Target, 2,4-dihydroxyhept-2-ene-1,7-dioic acid aldolase from Alphaproteobacteria (possibly a single domain): MTMKASVQTDHASKYLQQLCKHFAHKVSVQYTPEKGDVDFGFGNCLMTADEKTLSFVCHADDRPRLGKIEGIISIHLEKFAWREDLELKWNYS

Starting nanobody (VHH): QVKLEESGGGLVQAGGSLRLSCAASERNLRGYAIAWFRQAPGAEREFVAVIIVYNDLTYYADSVKGRFTISRDNAKVTVYLQMNNLKREDTAVYFCAVRSLLDIRLGFNDYKYWGQGTQVTVSS

The predicted pose of the binder on its target:
Amino acid sequence: MTMKASVQTDHASKYLQQLCKHFAHKVSVQYTPEKGDVDFGFGNCLMTADEKTLSFVCHADDRPRLGKIEGIISIHLEKFAWREDLELKWNYS
Amino acid sequence: QVKLEESGGGLVQAGGSLRLSCAASERNLRGYAIAWFRQAPGAEREFVAVIIVYNDLTYYADSVKGRFTISRDNAKVTVYLQMNNLKREDTAVYFCAVRSLLDIRLGFNDYKYWGQGTQVTVSS
């Protein structure tokens, strides 16, 4: 199952790297300034950043697992992007 | 440490309704996921429902979807499980559990703090 979100920000790469650097202390992560690949074990999240957009594509076996990944990403982004009022709009497919 | 106290369990006839409450000692649960689990005698504990406090997103086990609703009050310190159209297979001890979303080392079903449980018995 797949879920996606994106948000507009001039600091997309900064936030991507902050998220990935933080998660790398705890779970398996590979990242560059433009791409992140986070493996939570029970699902994963692929991140991309360009000059204006931070995007997320997440995969898990079921909706409860996706919901947990959504919560983890959203609360951490809120923490790192505290100067902005970023709102993720998650879409399920 | 978060302390959890469940209440609202009891005996109810099949087709009936019951509302469980989980009171948390923590004043702000914004960064937390709160879930209900249940365990019938001789069975493994199973997931029932979860609410993600920061945006009130909810998810349900397939066996209860459409019948059970998880919610919380405006103060965000009490979580409820409204159980409608109860069946004999819903008979179990129901546990409230909570975890911080900042603790990503925990697996999907790993919750750090658990209540003592409240018995729900559905009779025919």

The site is largely helical. One target helix runs from R63 to K79, mixing nonpolar residues (P64, G67, G71, I72, I75) with charged ones (K68, E70, E78). Beside it lie F23 and K26 of another helix, and F40 and F42 of a loop. Numbering is sequential along each chain, not by an antibody scheme, and mutations always refer to the nanobody. All structures and binding effects here are computed, and none is an experimental measurement.

## Trial 1

With Y59S/L102P/I104T/D110P, predicted binding is weaker than for the starting design. The variant has no reliable pose, so only the original contacts can be read. Y59 lies against target R63, P64 and G67, and I104 against target F23, K26, V27 and I72. Smaller polar residues probably cover these surfaces poorly, while prolines may distort CDR3.

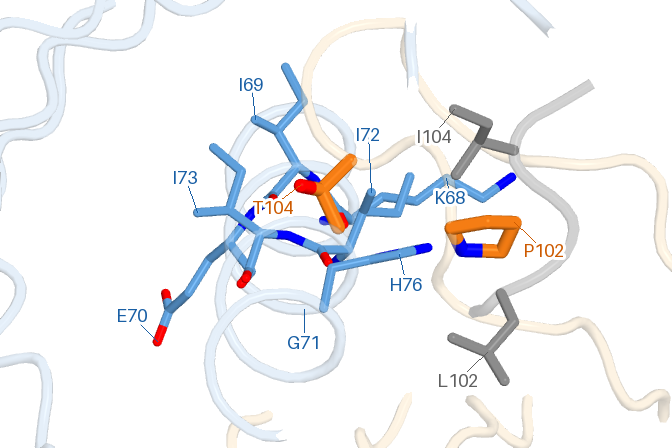
I104T and L102P overlaid on the earlier pose near target I72 and H76, with old side chains gray, new ones orange and target residues blue. These views use one predicted model apiece and draw its polar contacts as dashes; the discussion ignores those that don't recur across predictions.

## Trial 2

L101A alone is expected to hurt. In CDR3, L101 covers target G71, I72 and I75, and with alanine no dependable pose emerges. Glycine leaves a hollow on a helix face, which a methyl group is probably too short to fill.

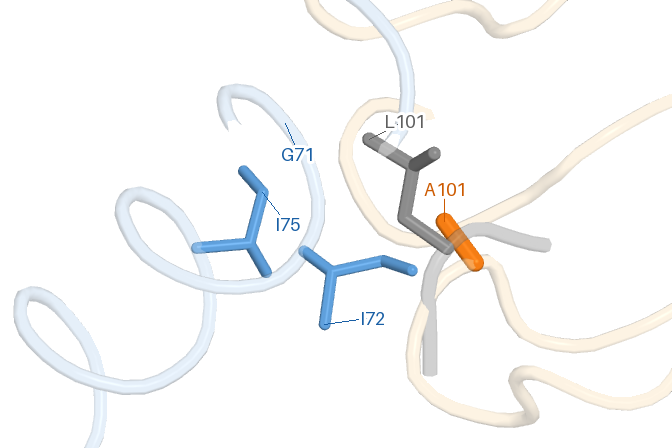
L101A beside target G71, I72 and I75.

## Trial 3

Predicted affinity decreases with R30G/Y54L/I104T/R105L, and the pose is uncertain. In CDR1, R30 forms a salt bridge with target E78, and in CDR2, Y54 hydrogen-bonds to target S74. Neither replacement side chain can do the same, though the CDR3 mutations may share the blame.

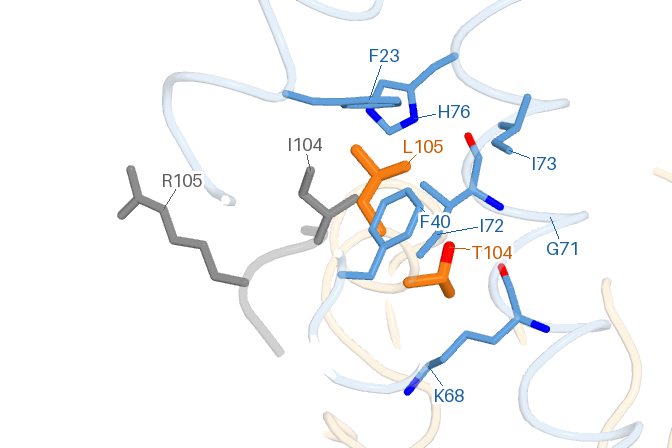
I104T and R105L overlaid on the earlier pose near target F23, F40 and I72.

## Trial 4

I52N/L102R/I104L/L106P is predicted to be deleterious. L102 originally rests on target H76, while I52 and L106 only graze the target. Arginine may be unwelcome near target K26, or proline may bend CDR3, but the model offers no trustworthy pose to tell.

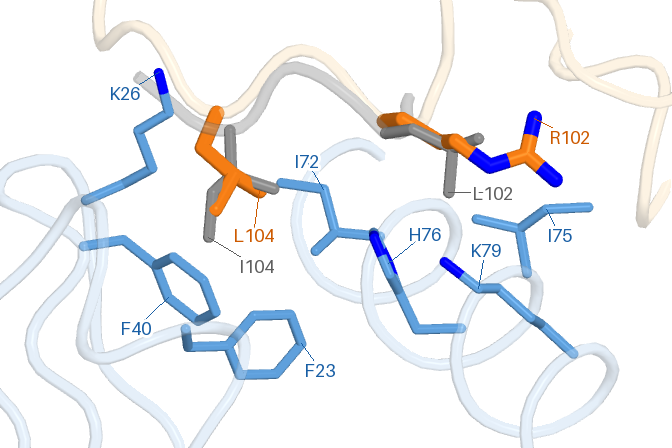
I104L and L102R near target F23, K26, H76 and K79.

## Trial 5

R30Y/L57I/Y59W/L102I is predicted to diminish binding, leaving the placement unresolved. Tyrosine cannot replace the charge of R30, and tryptophan lacks the hydroxyl of Y59, which hydrogen-bonds to target E70 and Y92. Either change could matter.

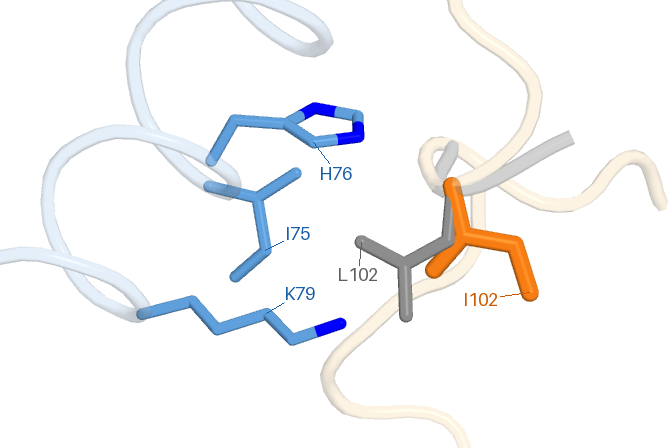
L102I overlaid on the earlier pose near target I75, H76 and K79.

## Trial 6

For R30V/G31I/Y54H, predicted binding is weaker, with no settled pose. Valine gives up the salt bridge to target E78, and histidine may cover target G71, S74 and I75 less well than Y54. The effect of added bulk at position 31 cannot be separated out.

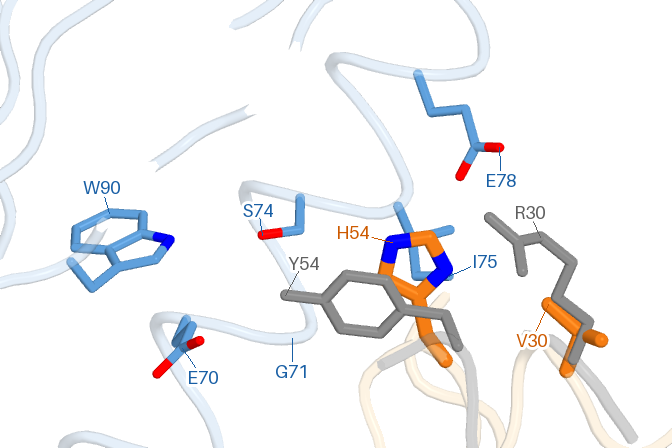
Y54H and R30V near target S74, I75 and E78.

## Trial 7

L57R/L102T/L106Y/N109Y is expected to hurt. L57 lies against target E70, where arginine might seem a natural partner, yet no convincing pose results. Shortening L102 beside target H76 or adding bulky rings to CDR3 could outweigh any attraction.

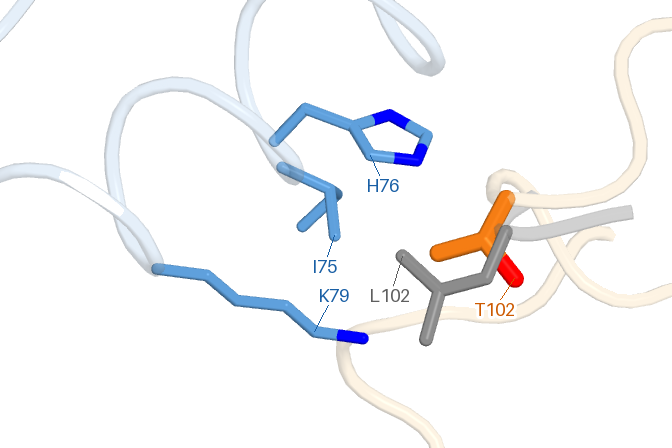
L102T beside target I75, H76 and K79.

## Trial 8

G31N/A33I/R99G/L106R is predicted to boost binding greatly and becomes the running best. R99 had held a positive charge close to target K68. Glycine removes it, and I33 in CDR1 now packs on that lysine, whose long hydrocarbon stem suits a nonpolar neighbor.

Relieved repulsion and new packing are plausible causes, though neither is isolated. N31 and R106 touch the target only lightly. The gain comes despite losing L57's packing on target E70 and F108's backbone hydrogen bond to target K68.

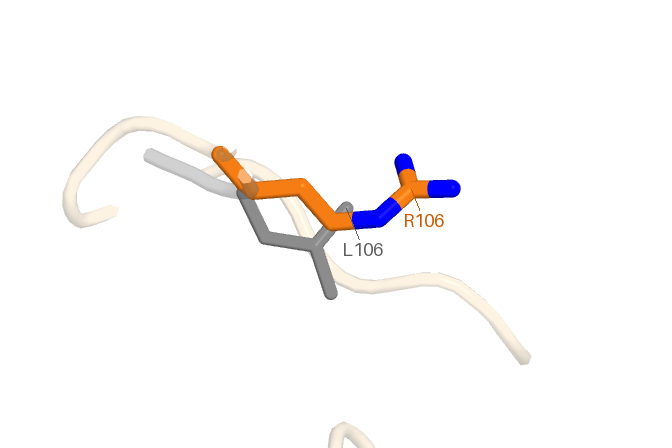
L106R, with no target residue close enough to be drawn.

## Trial 9

Predicted affinity decreases sharply with N31Q/I52L/L101F/I104L. L52 and F101 keep their predecessors' partners, but Q31 leaves target I75, L104 loses target V27, and R105 comes off target K26. These modest changes do not readily explain so large a drop.

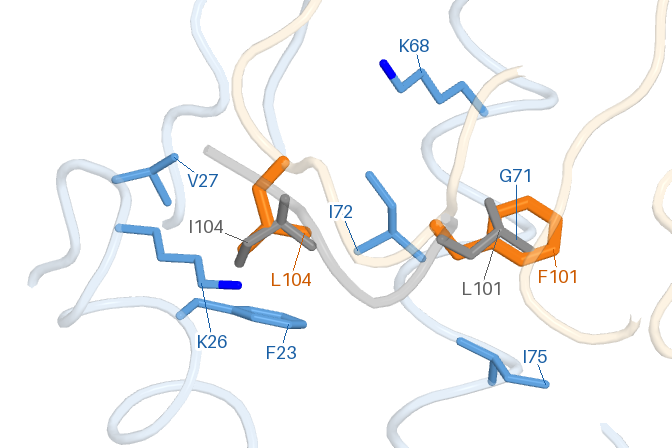
I104L and L101F near target F23, K26, I72 and I75.

## Trial 10

N55D alone is predicted to be strongly deleterious. In CDR2, N55 sits just within reach of target E70, and the aspartate variant has no reliable pose. Since the shape hardly changes, repulsion between the two carboxylates is the likely cause.

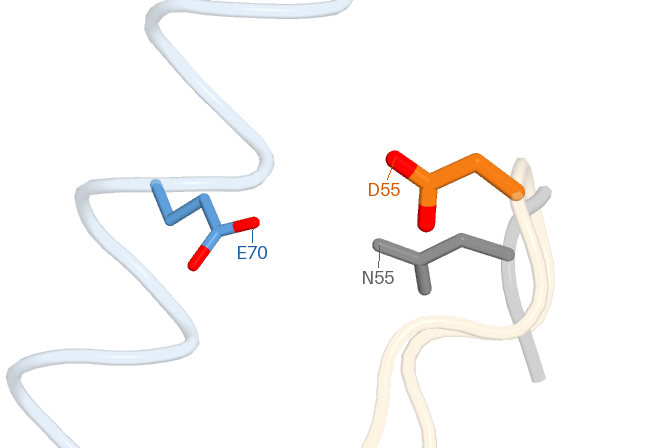
N55D beside target E70.

## Trial 11

With R30L/I52E/Y54Q/R105F, predicted binding is much weaker and the pose is undetermined. The mutations remove the charge paired with target E78 and the ring on target S74 and I75. They also put an acid where I52 meets target G67, which has no side chain to compensate it.

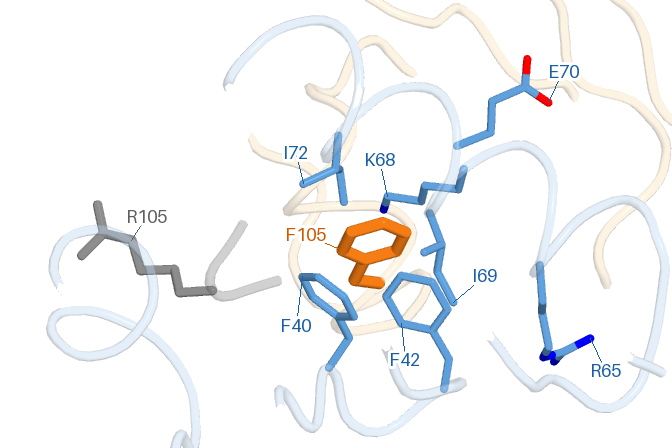
R105F overlaid on the earlier pose near target F40, F42 and K68.

## Trial 12

N31D/L57V/N109D is expected to help, and it replaces the running best. D31 settles against target I75, while V57 and D109 make no persistent contact. Elsewhere, I104 gains target H76 and F108 regains its backbone bond to target K68, although R105 leaves target K26. Added negative charge may suit this lysine-rich site, but neither aspartate shows a salt bridge.

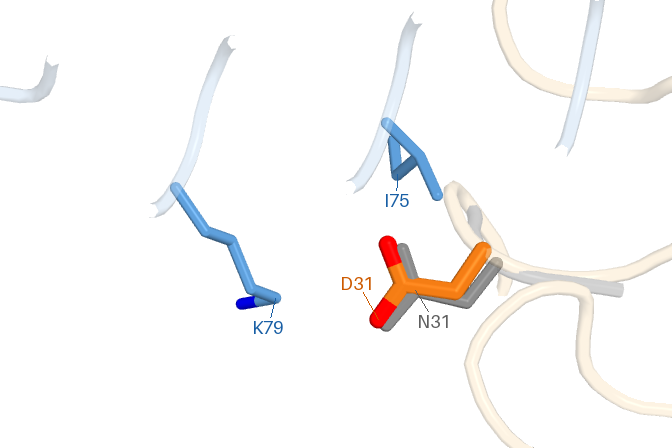
N31D near target I75 and K79.

## Trial 13

Y59F/I104Y/R106F is predicted to diminish binding considerably. Y104 adds hydrogen bonds to target H22 and H76, and F106 packs on target F42, R65 and K68. However, the pose shifts: F59 keeps only target P64, and Y54 loses its bond to target S74. The new CDR3 rings may gain local contacts at the cost of the overall fit.

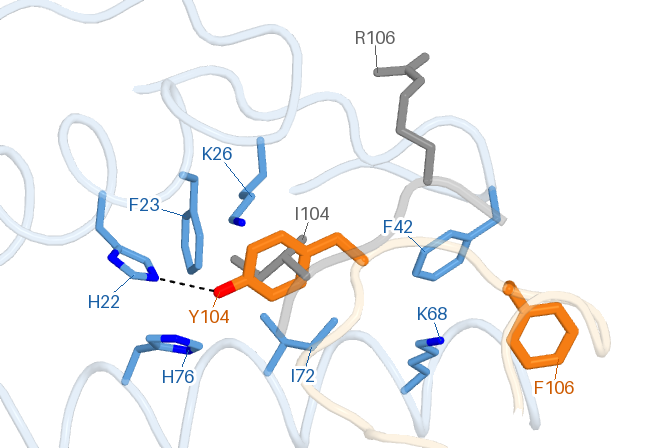
I104Y and R106F near target H22, F23, F42, K68 and H76.

## Trial 14

R30H/I33V/N55D is expected to hurt badly, and no credible pose is found. Aspartate at position 55, already unfavorable alone, may be enough to explain this. Histidine is also a poorer partner for target E78, and valine has less reach toward target K68.

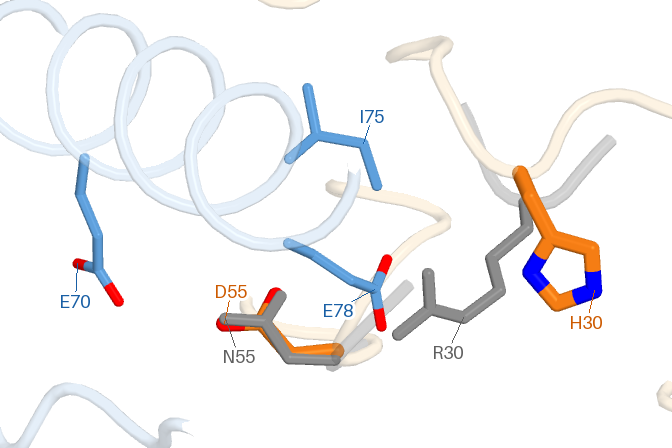
N55D and R30H overlaid on the earlier pose near target E70, I75 and E78.

## Trial 15

With F108V, predicted affinity decreases steeply. In CDR3, F108 spans target F42, P64, R65 and K68, whereas valine holds no lasting contact. The hydrogen bonds from Y54 to target S74 and from Y59 to target Y92 also disappear, suggesting that the ring steadies the wider interface.

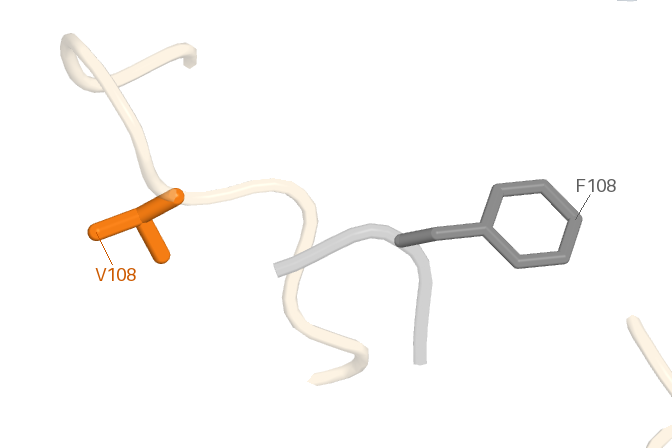
F108V, with the old binder laid onto the new pose and no target residue close enough to be drawn.

## Trial 16

G99V is predicted to be beneficial and is carried forward. Neither residue steadily touches the target, so the effect seems indirect: valine may stiffen the base of CDR3 without restoring the original charge. I52 now packs on target K68, and N55 hydrogen-bonds to target E70 and the backbone of target G67. In exchange, F47 leaves target P64, Y59 leaves target R63, and Y54 loses its bond to target S74.

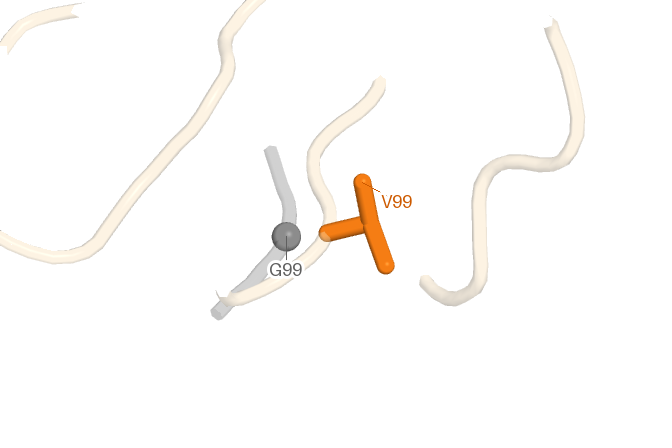
G99V, with no target residue close enough to be drawn.

## Trial 17

For F108L, predicted binding is far weaker. Leucine still meets target R65 and K68, but loses target F42 and P64 and the backbone bond to K68. Together with the valine result, this suggests that the position needs a broad, flat ring and that hydrophobicity alone is insufficient.

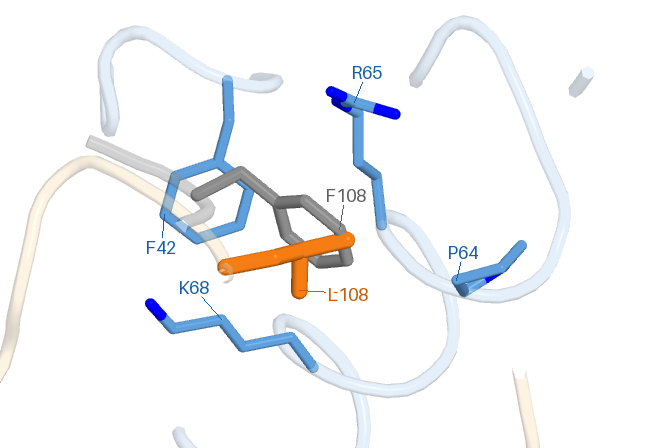
F108L beside target F42, P64, R65 and K68.

## The design and its target

The overall best comes from trial 16 and carries G31D/A33I/L57V/R99V/L106R/N109D. Its modelled interface is confident, and its predicted binding is far stronger than at the start.

Final sequence: QVKLEESGGGLVQAGGSLRLSCAASERNLRDYIIAWFRQAPGAEREFVAVIIVYNDVTYYADSVKGRFTISRDNAKVTVYLQMNNLKREDTAVYFCAVVSLLDIRRGFDDYKYWGQGTQVTVSS

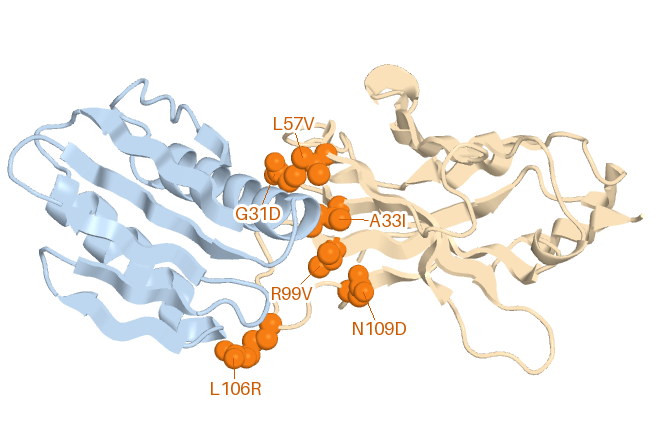
The whole final complex, with the target pale blue, the binder pale orange and side chains that differ from the start as orange spheres.

The predictions favor a nonpolar CDR3 core: aromatic F108 against target F42, P64, R65 and K68, and L101 over target G71 and I72. Single mutations support both. I104 against target F23, F40 and I72, and L102 against target I75, H76 and K79, also look worth keeping, though they change only in combinations.

Around this core, the predictions favor matched charges and hydrogen bonds: R30 with target E78, D103 with target K26, and neutral N55 with target E70. The rings of Y54 and Y59 cover the target helix, while I33 and I52 pack on target K68. Position 99 does better with valine than with glycine.

They disfavor an acid at position 55 and the smaller side chains tried at 101 and 108. On less direct evidence, they also argue against a positive charge at 99, the loss of R30, and extra aromatic bulk at 104 and 106.